# Nanobody mutations at the interface with a DUF397 protein

The target is a DUF397 domain-containing protein from Actinomycetes. Its site combines a proline-rich loop near the N terminus with nearby strands and the edge of a helix.

Target sequence: MPPSVPPTLGELSWRVARHCDAGNCVRVAPSGNMIVVGDSKNPEGPTLAYDRAEWKTFVEGIRQGDFDDL

Starting nanobody (VHH): QVQLQESGGGLVQTGGSLRLSCKASGRTSNLVAEAWSRQAPGKQREFVASIRVSDGSTYYSGSVKGRFTVSRDNAKETVYLQMNDLKPEDSAVYYCAAETAEPLGGAYLFTTYWGRGTQVTVSS

Modelled complex:
């Protein structure tokens, strides 16, 4: 049975951070109920996708400084 | 772990038609989509059309919409691109692509596999 998760192959609305150094950034895009994470330097490379709840938790952690020591 | 073999390229006159095929083989159980992209000399590879394996829904770039049709034979694991009303600007190497989605705990790993390409040349 094919997986029910929506595919990411095609034209996604990719975003990078506002101050991204030229072409050298984490890029993200929505795809259905998932957020796809990739590499702007490797646009044909593999990606990971997380559901909206996991993404929200990650963003809240960033805002709270949970990853600032990395 | 997915192999793709394109066929059907060739030389065709402006206004003509051509049908490309792409056979997928190997580990295809996690296949979620197949697609066509193309690359003309001096340009980056650009998306042409895709089809979702689970429900057959399709998506097209604006430059080919209304002229090209993507379809899939699920039993043969083969995707087709019917190209009608061809123009010189459609000349390119056409690549088949397949995407798999592998669950990794609470996330998915998406991997794209590419074929070797087939040349389409549209003469005036």

All structures and binding effects described here are computed, not measured. Numbering is sequential along each chain and follows no antibody scheme. Each design is compared with the baseline, the best design so far, which is initially the starting nanobody. Mutations always belong to the binder, whose three variable loops are CDR1, CDR2 and CDR3.

## N30I/A97L

N30 in CDR1 grazes target P3, and A97 in CDR3 lightly touches target L9. The pair is predicted to diminish binding. No reliable pose emerges, so contacts cannot explain the loss or assign it to either mutation.

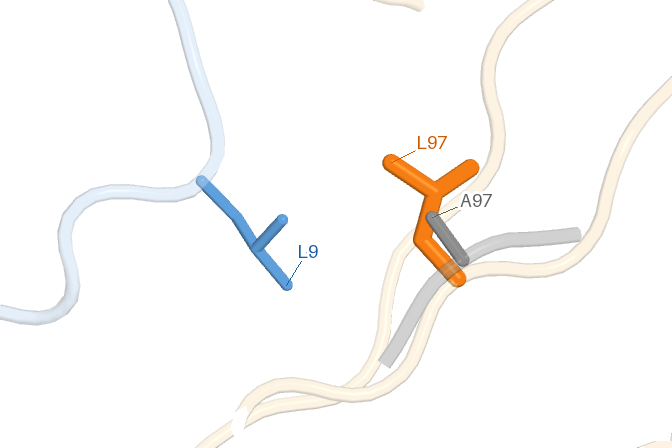
A97L beside target L9, with the old side chain in gray, the new one in orange and the target in blue. Each close-up shows one of several predicted models, with close polar atoms joined by dashes; the discussion ignores those that don't recur across predictions.

## S29Y/E102T

S29 in CDR1 brushes target M1, P2 and P3, while E102 in CDR3 makes no lasting contact. The design comes out ahead in the prediction and becomes the baseline. Y29 only skims target P2 and P3, and T102 remains unengaged, leaving the gain unexplained by contacts.

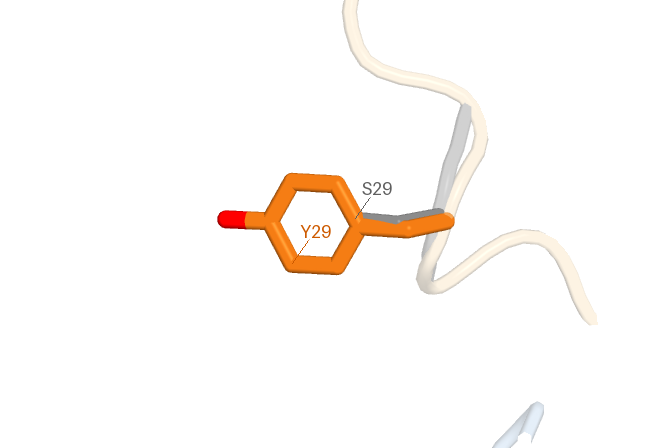
S29Y, with no target residue near enough to draw.

## T111V

T111 in CDR3 makes marginal contact with target P46. Valine gives a predicted gain and is carried forward. Its contact with the proline is just as light, but replacing a hydroxyl with a methyl group may suit this nonpolar neighbour.

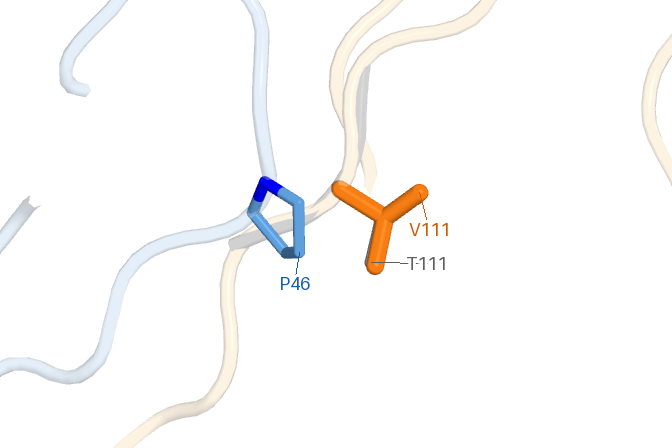
T111V next to target P46.

## V32I

V32 in CDR1 rests against target P3 and P7. With isoleucine, the modelled interaction gets weaker. I32 meets the same prolines, and binder E99 and T112 add contacts with target P7 and L9, respectively. The contacts offer no clear cause, and show that touching more of the target need not help.

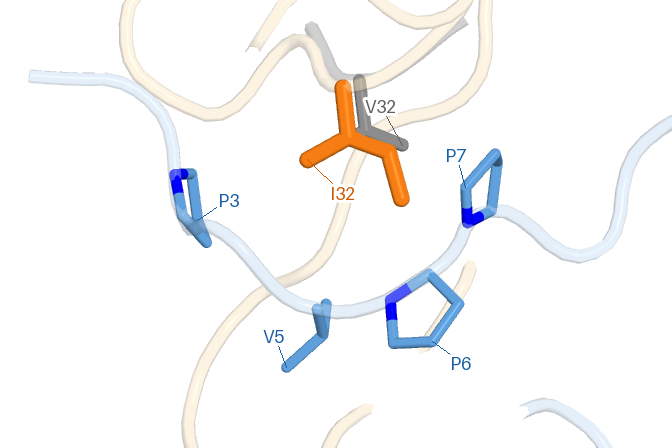
V32I among target P3, V5, P6 and P7.

## L104N/G106S

In CDR3, L104 grazes target L48, and G106 sits just within reach of target M34, D51 and E54. The result is a predicted loss. N104 still grazes L48 and S106 hydrogen-bonds to E54, but binder Y108 loses its packing against target M34. The new polar bond may not repay that lost hydrophobic contact.

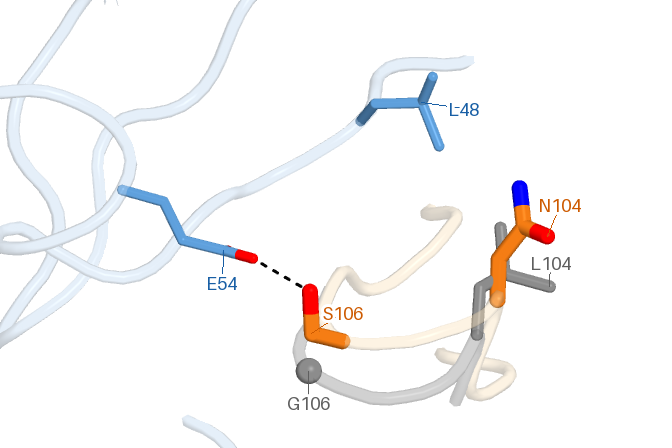
L104N/G106S with target L48 and E54.

## S54F/A97S

S54 in CDR2 skims target P3, and A97 lies against target L9 in this baseline. The design comes out behind in the prediction. F54 reaches target S4, but S97 keeps little contact with L9, and binder R52 loses target P6. A hydroxyl may be a poor neighbour for the leucine, although neither mutation is tested alone.

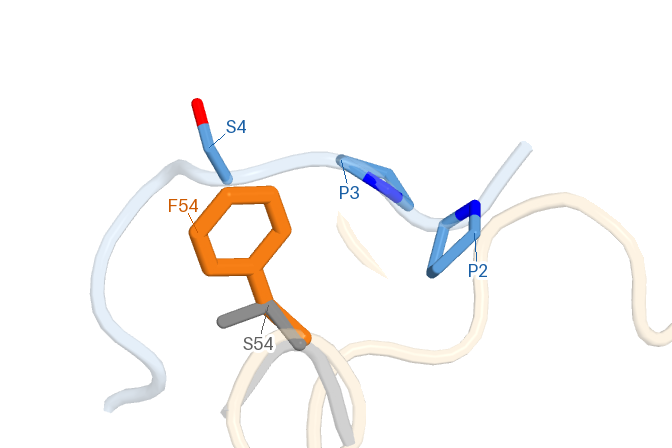
S54F near target P2, P3 and S4.

## F110V

F110 in CDR3 nestles among target V5, T8 and A49, and its backbone hydrogen-bonds to that of target T47. Valine produces a large predicted loss. V110 keeps the backbone bond but packs only against T47, while binder V32 and R52 lose target P7 and P6, respectively. Valine seems too short to bridge the target's loop and strand as the ring does.

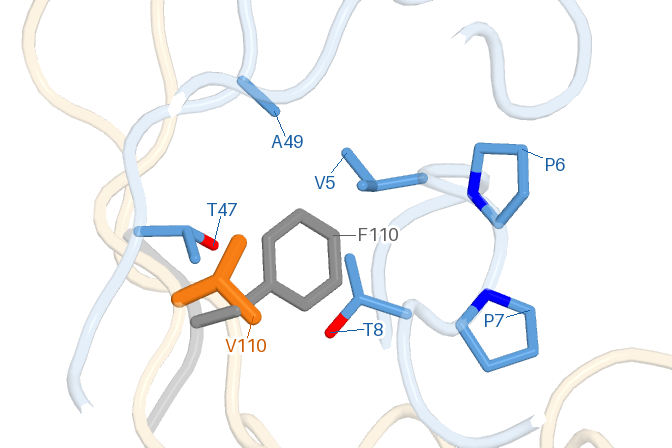
F110V with target V5, T8, T47 and A49.

## L109A/F110Y

L109 in CDR3 leans on target L48, while F110 spans target V5, T8 and A49. The pair is predicted to diminish binding sharply, and the complex cannot be placed with confidence. Either the shortened hydrophobic side chain or the added ring hydroxyl could be responsible.

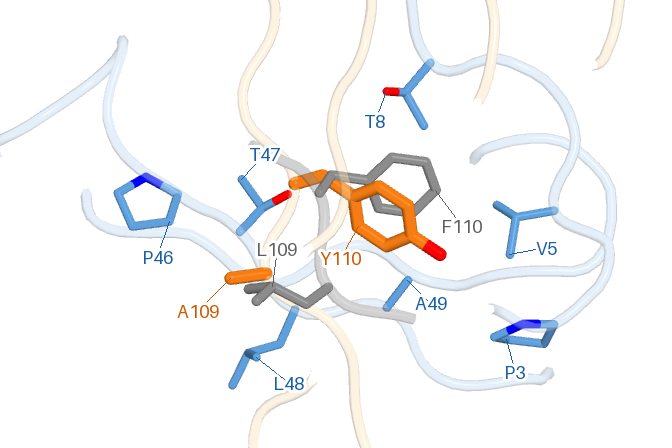
L109A/F110Y with target V5, T8, T47, L48 and A49.

## A107L

A107 in CDR3 sits against target Y50. Leucine here comes out far behind in the prediction. L107 still meets Y50, so the contacts do not explain the drop; there may be comfortable room only for a small side chain.

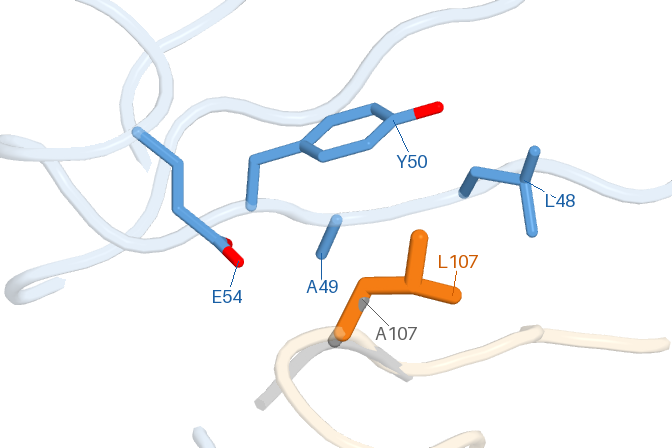
A107L beside target L48, A49, Y50 and E54.

## G106K/Y108G

G106 lightly touches target M34, D51 and E54. Y108 in CDR3 lies against target V5 and M34 and pairs its backbone with target A49. The modelled interaction gets much weaker, with no dependable pose. Glycine at 108 removes the ring and may loosen the paired backbone, though the lysine could also contribute.

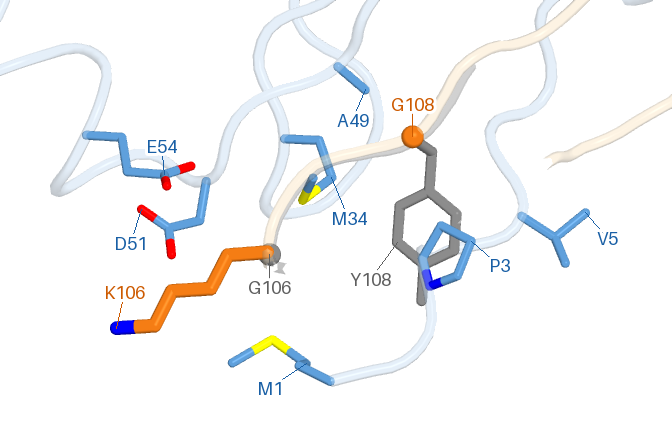
G106K/Y108G with target V5, M34, A49, D51 and E54.

## E99S

E99 in CDR3 fits against target T8 and L9, hydrogen-bonding to their backbone and to the T8 side chain. This single mutation brings a large predicted loss and leaves the pose uncertain. Serine is probably too short to replace the carboxylate that anchors this stretch of loop.

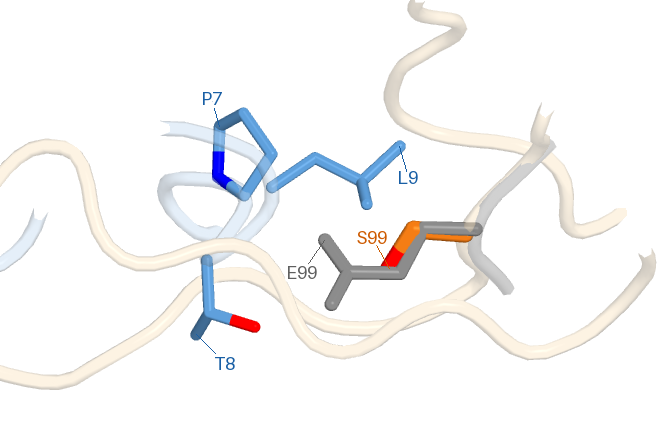
E99S laid onto the baseline's pose, with target P7, T8 and L9.

## R52K/G106R

R52 in CDR2 hydrogen-bonds to the backbone of target S4 and runs along P6 and P7, while G106 has only glancing contacts. Predicted binding is essentially unchanged, and the baseline stays. K52 retains only P7, whereas R106 forms a salt bridge with target D51 and meets E54. The two effects may cancel, or both may be small.

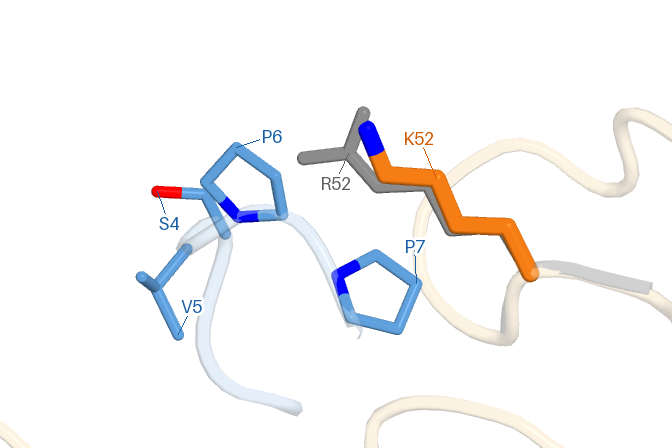
R52K along target S4, V5, P6 and P7.

## A35G/S50G

A35 in CDR1 contacts target L9, which S50 in CDR2 just reaches. The pair is predicted to boost binding and joins the baseline. G35 only brushes L9, and G50 has no stable contact. However, framework F47 now presses against L9 and binder Y59 hydrogen-bonds to its backbone, while binder R52 loses target P6. Trimming the two side chains may let the leucine settle more closely into the binder.

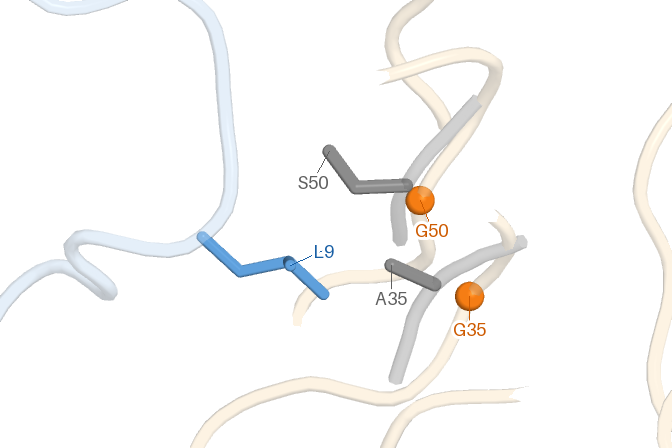
A35G/S50G around target L9.

## A33M/F110Y

A33 in CDR1 touches target P7 and L9, and F110 now contacts target P7 as well as V5, T8 and A49. The design falls far behind in the prediction. M33 trades P7 for P6, and Y110 keeps its strand contacts but exchanges V5, P7 and T8 for P3. Binder Y59 also loses its bond to L9. Extra bulk at either position may displace the target loop.

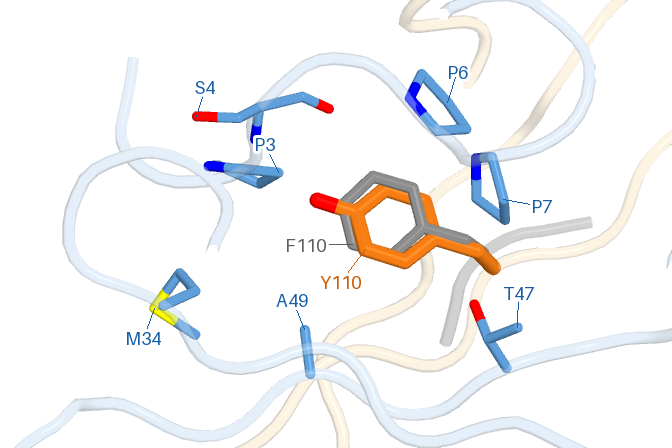
F110Y with target P3, P7, T47 and A49.

## S54R/Y59R

S54 has no persistent contact in this baseline, and Y59 in CDR2 bonds to the backbone of target L9. The prediction is about level, so neither mutation is kept. R54 hydrogen-bonds to the backbone of target P2 and meets S4, and binder R52 regains its bond to S4. R59 only skims target P7 and L9, which may offset those additions.

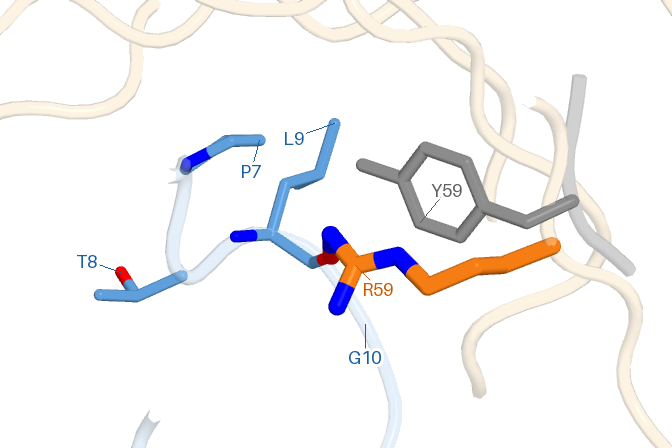
Y59R near target P7, T8, L9 and G10.

## A33K/Y108M

A33 lies against target P7 and L9, and the Y108 ring against target V5 and M34. A large predicted loss follows, and no trustworthy pose is found. A long, charged side chain among nonpolar neighbours is one plausible cause, and removal of the ring is another.

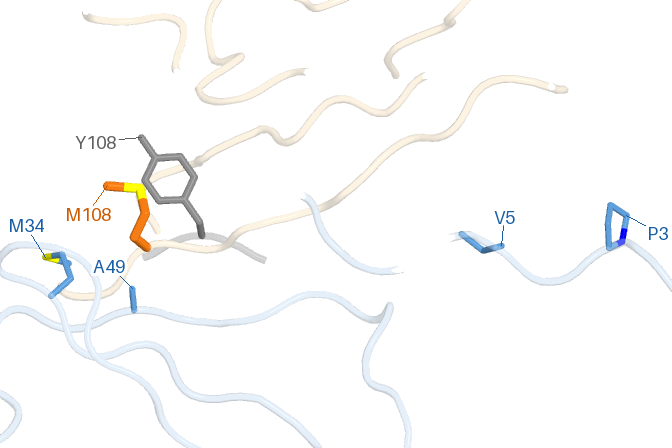
Y108M with target P3, V5, M34 and A49.

## R52A/Y59K

R52 contacts target P7, and Y59 hydrogen-bonds to the backbone of target L9. The modelled interaction holds about steady, and the baseline is retained. A52 still touches P7 and K59 supplies the same bond, although binder A97 loses its packing against L9. Neither original side chain appears essential.

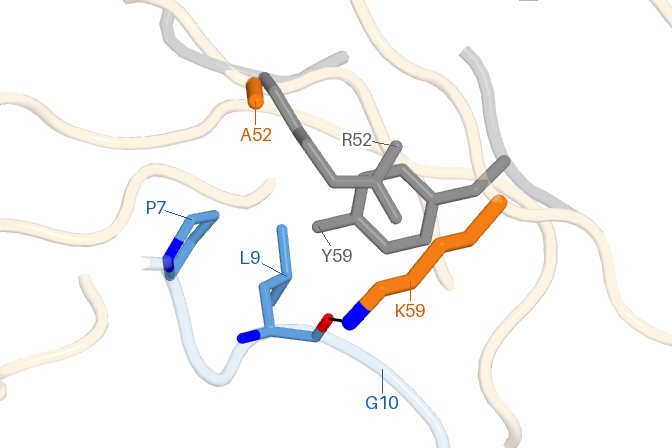
R52A/Y59K with target P7, L9 and G10.

## S54E/F110K

S54 is unengaged, while F110 sits among target V5, P7, T8 and A49. The pair is predicted to diminish binding greatly. E54 hydrogen-bonds to target S4 and K110 to the backbone of target P6, but K110 lacks the ring's packing against V5 and P7. Binder Y59 and E99 gain contact with P7 as V32 loses it, and binder R45 loses packing against target E44. The new polar bonds probably cannot compensate for placing a charge in a largely nonpolar site.

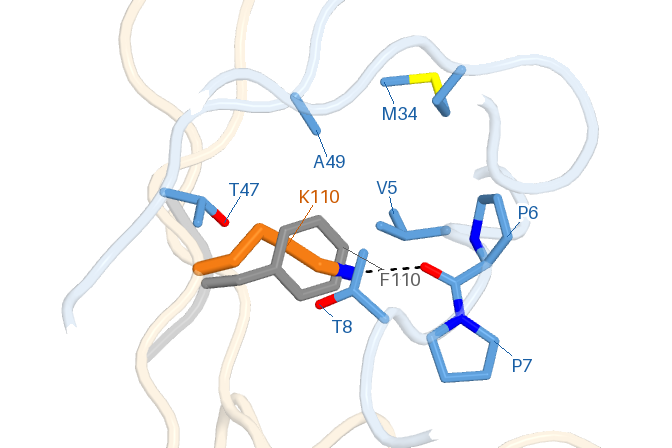
F110K among target V5, P6, P7, T8 and A49.

## E99Q/F110L

E99 hydrogen-bonds to target T8 and L9, and F110 bridges the target's loop and strand. The design comes out behind in the prediction. Q99 preserves the hydrogen bonds but loses packing against L9. L110 keeps target T8 and the backbone bond to T47, but gives up V5, P7 and A49. Leucine apparently fills this space less well than the ring, though the lost charge at 99 may also matter.

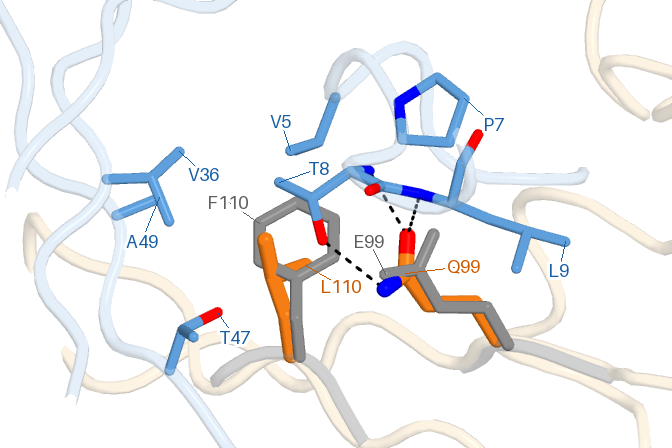
E99Q/F110L with target V5, P7, T8, L9 and A49.

## The final design and what the target favors

The best design carries S29Y/A35G/S50G/E102T/T111V. It shows a large predicted gain over the start, and its interface is modelled with confidence.

Final sequence: QVQLQESGGGLVQTGGSLRLSCKASGRTYNLVAEGWSRQAPGKQREFVAGIRVSDGSTYYSGSVKGRFTVSRDNAKETVYLQMNDLKPEDSAVYYCAAETATPLGGAYLFVTYWGRGTQVTVSS

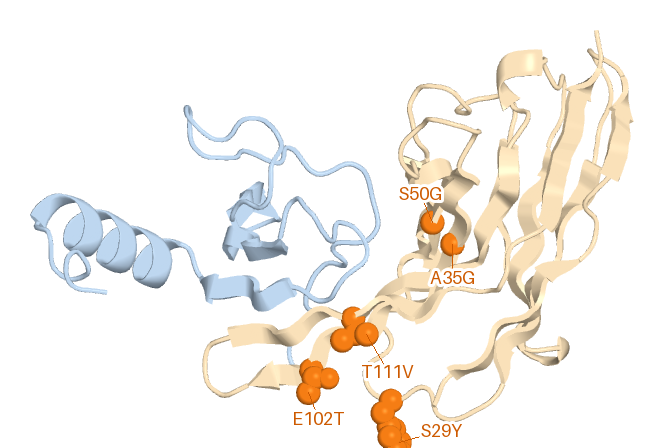
The final complex, with the target in pale blue, the binder in pale orange and side chains that differ from the start as orange spheres.

The predictions favor a binder whose CDR3 holds both the target's strand and its N-terminal loop. Binder Y108 and F110 pair their backbones with target A49 and T47, while a small A107 meets target Y50 and a hydrophobic L109 meets target L48. Phenylalanine is preferred at 110, where every design with a replacement falls behind. The evidence for Y108 and L109 is less direct, since they change only alongside other residues. Position 99 calls for a side chain long and polar enough to hydrogen-bond to target T8 and L9, as glutamate does.

Around target L9, the predictions favor small binder residues, with alanine at 33 and 97 and glycines together at 35 and 50, while F47 provides hydrophobic contact. Framework R45 and W114 meet target E44, the arginine through a salt bridge, though neither is varied. Binder positions 52, 54 and 59 appear more tolerant. The changes to avoid are added bulk at 32 or 107, long side chains at 33, a short one at 99, and new polar contacts gained at the expense of aromatic packing.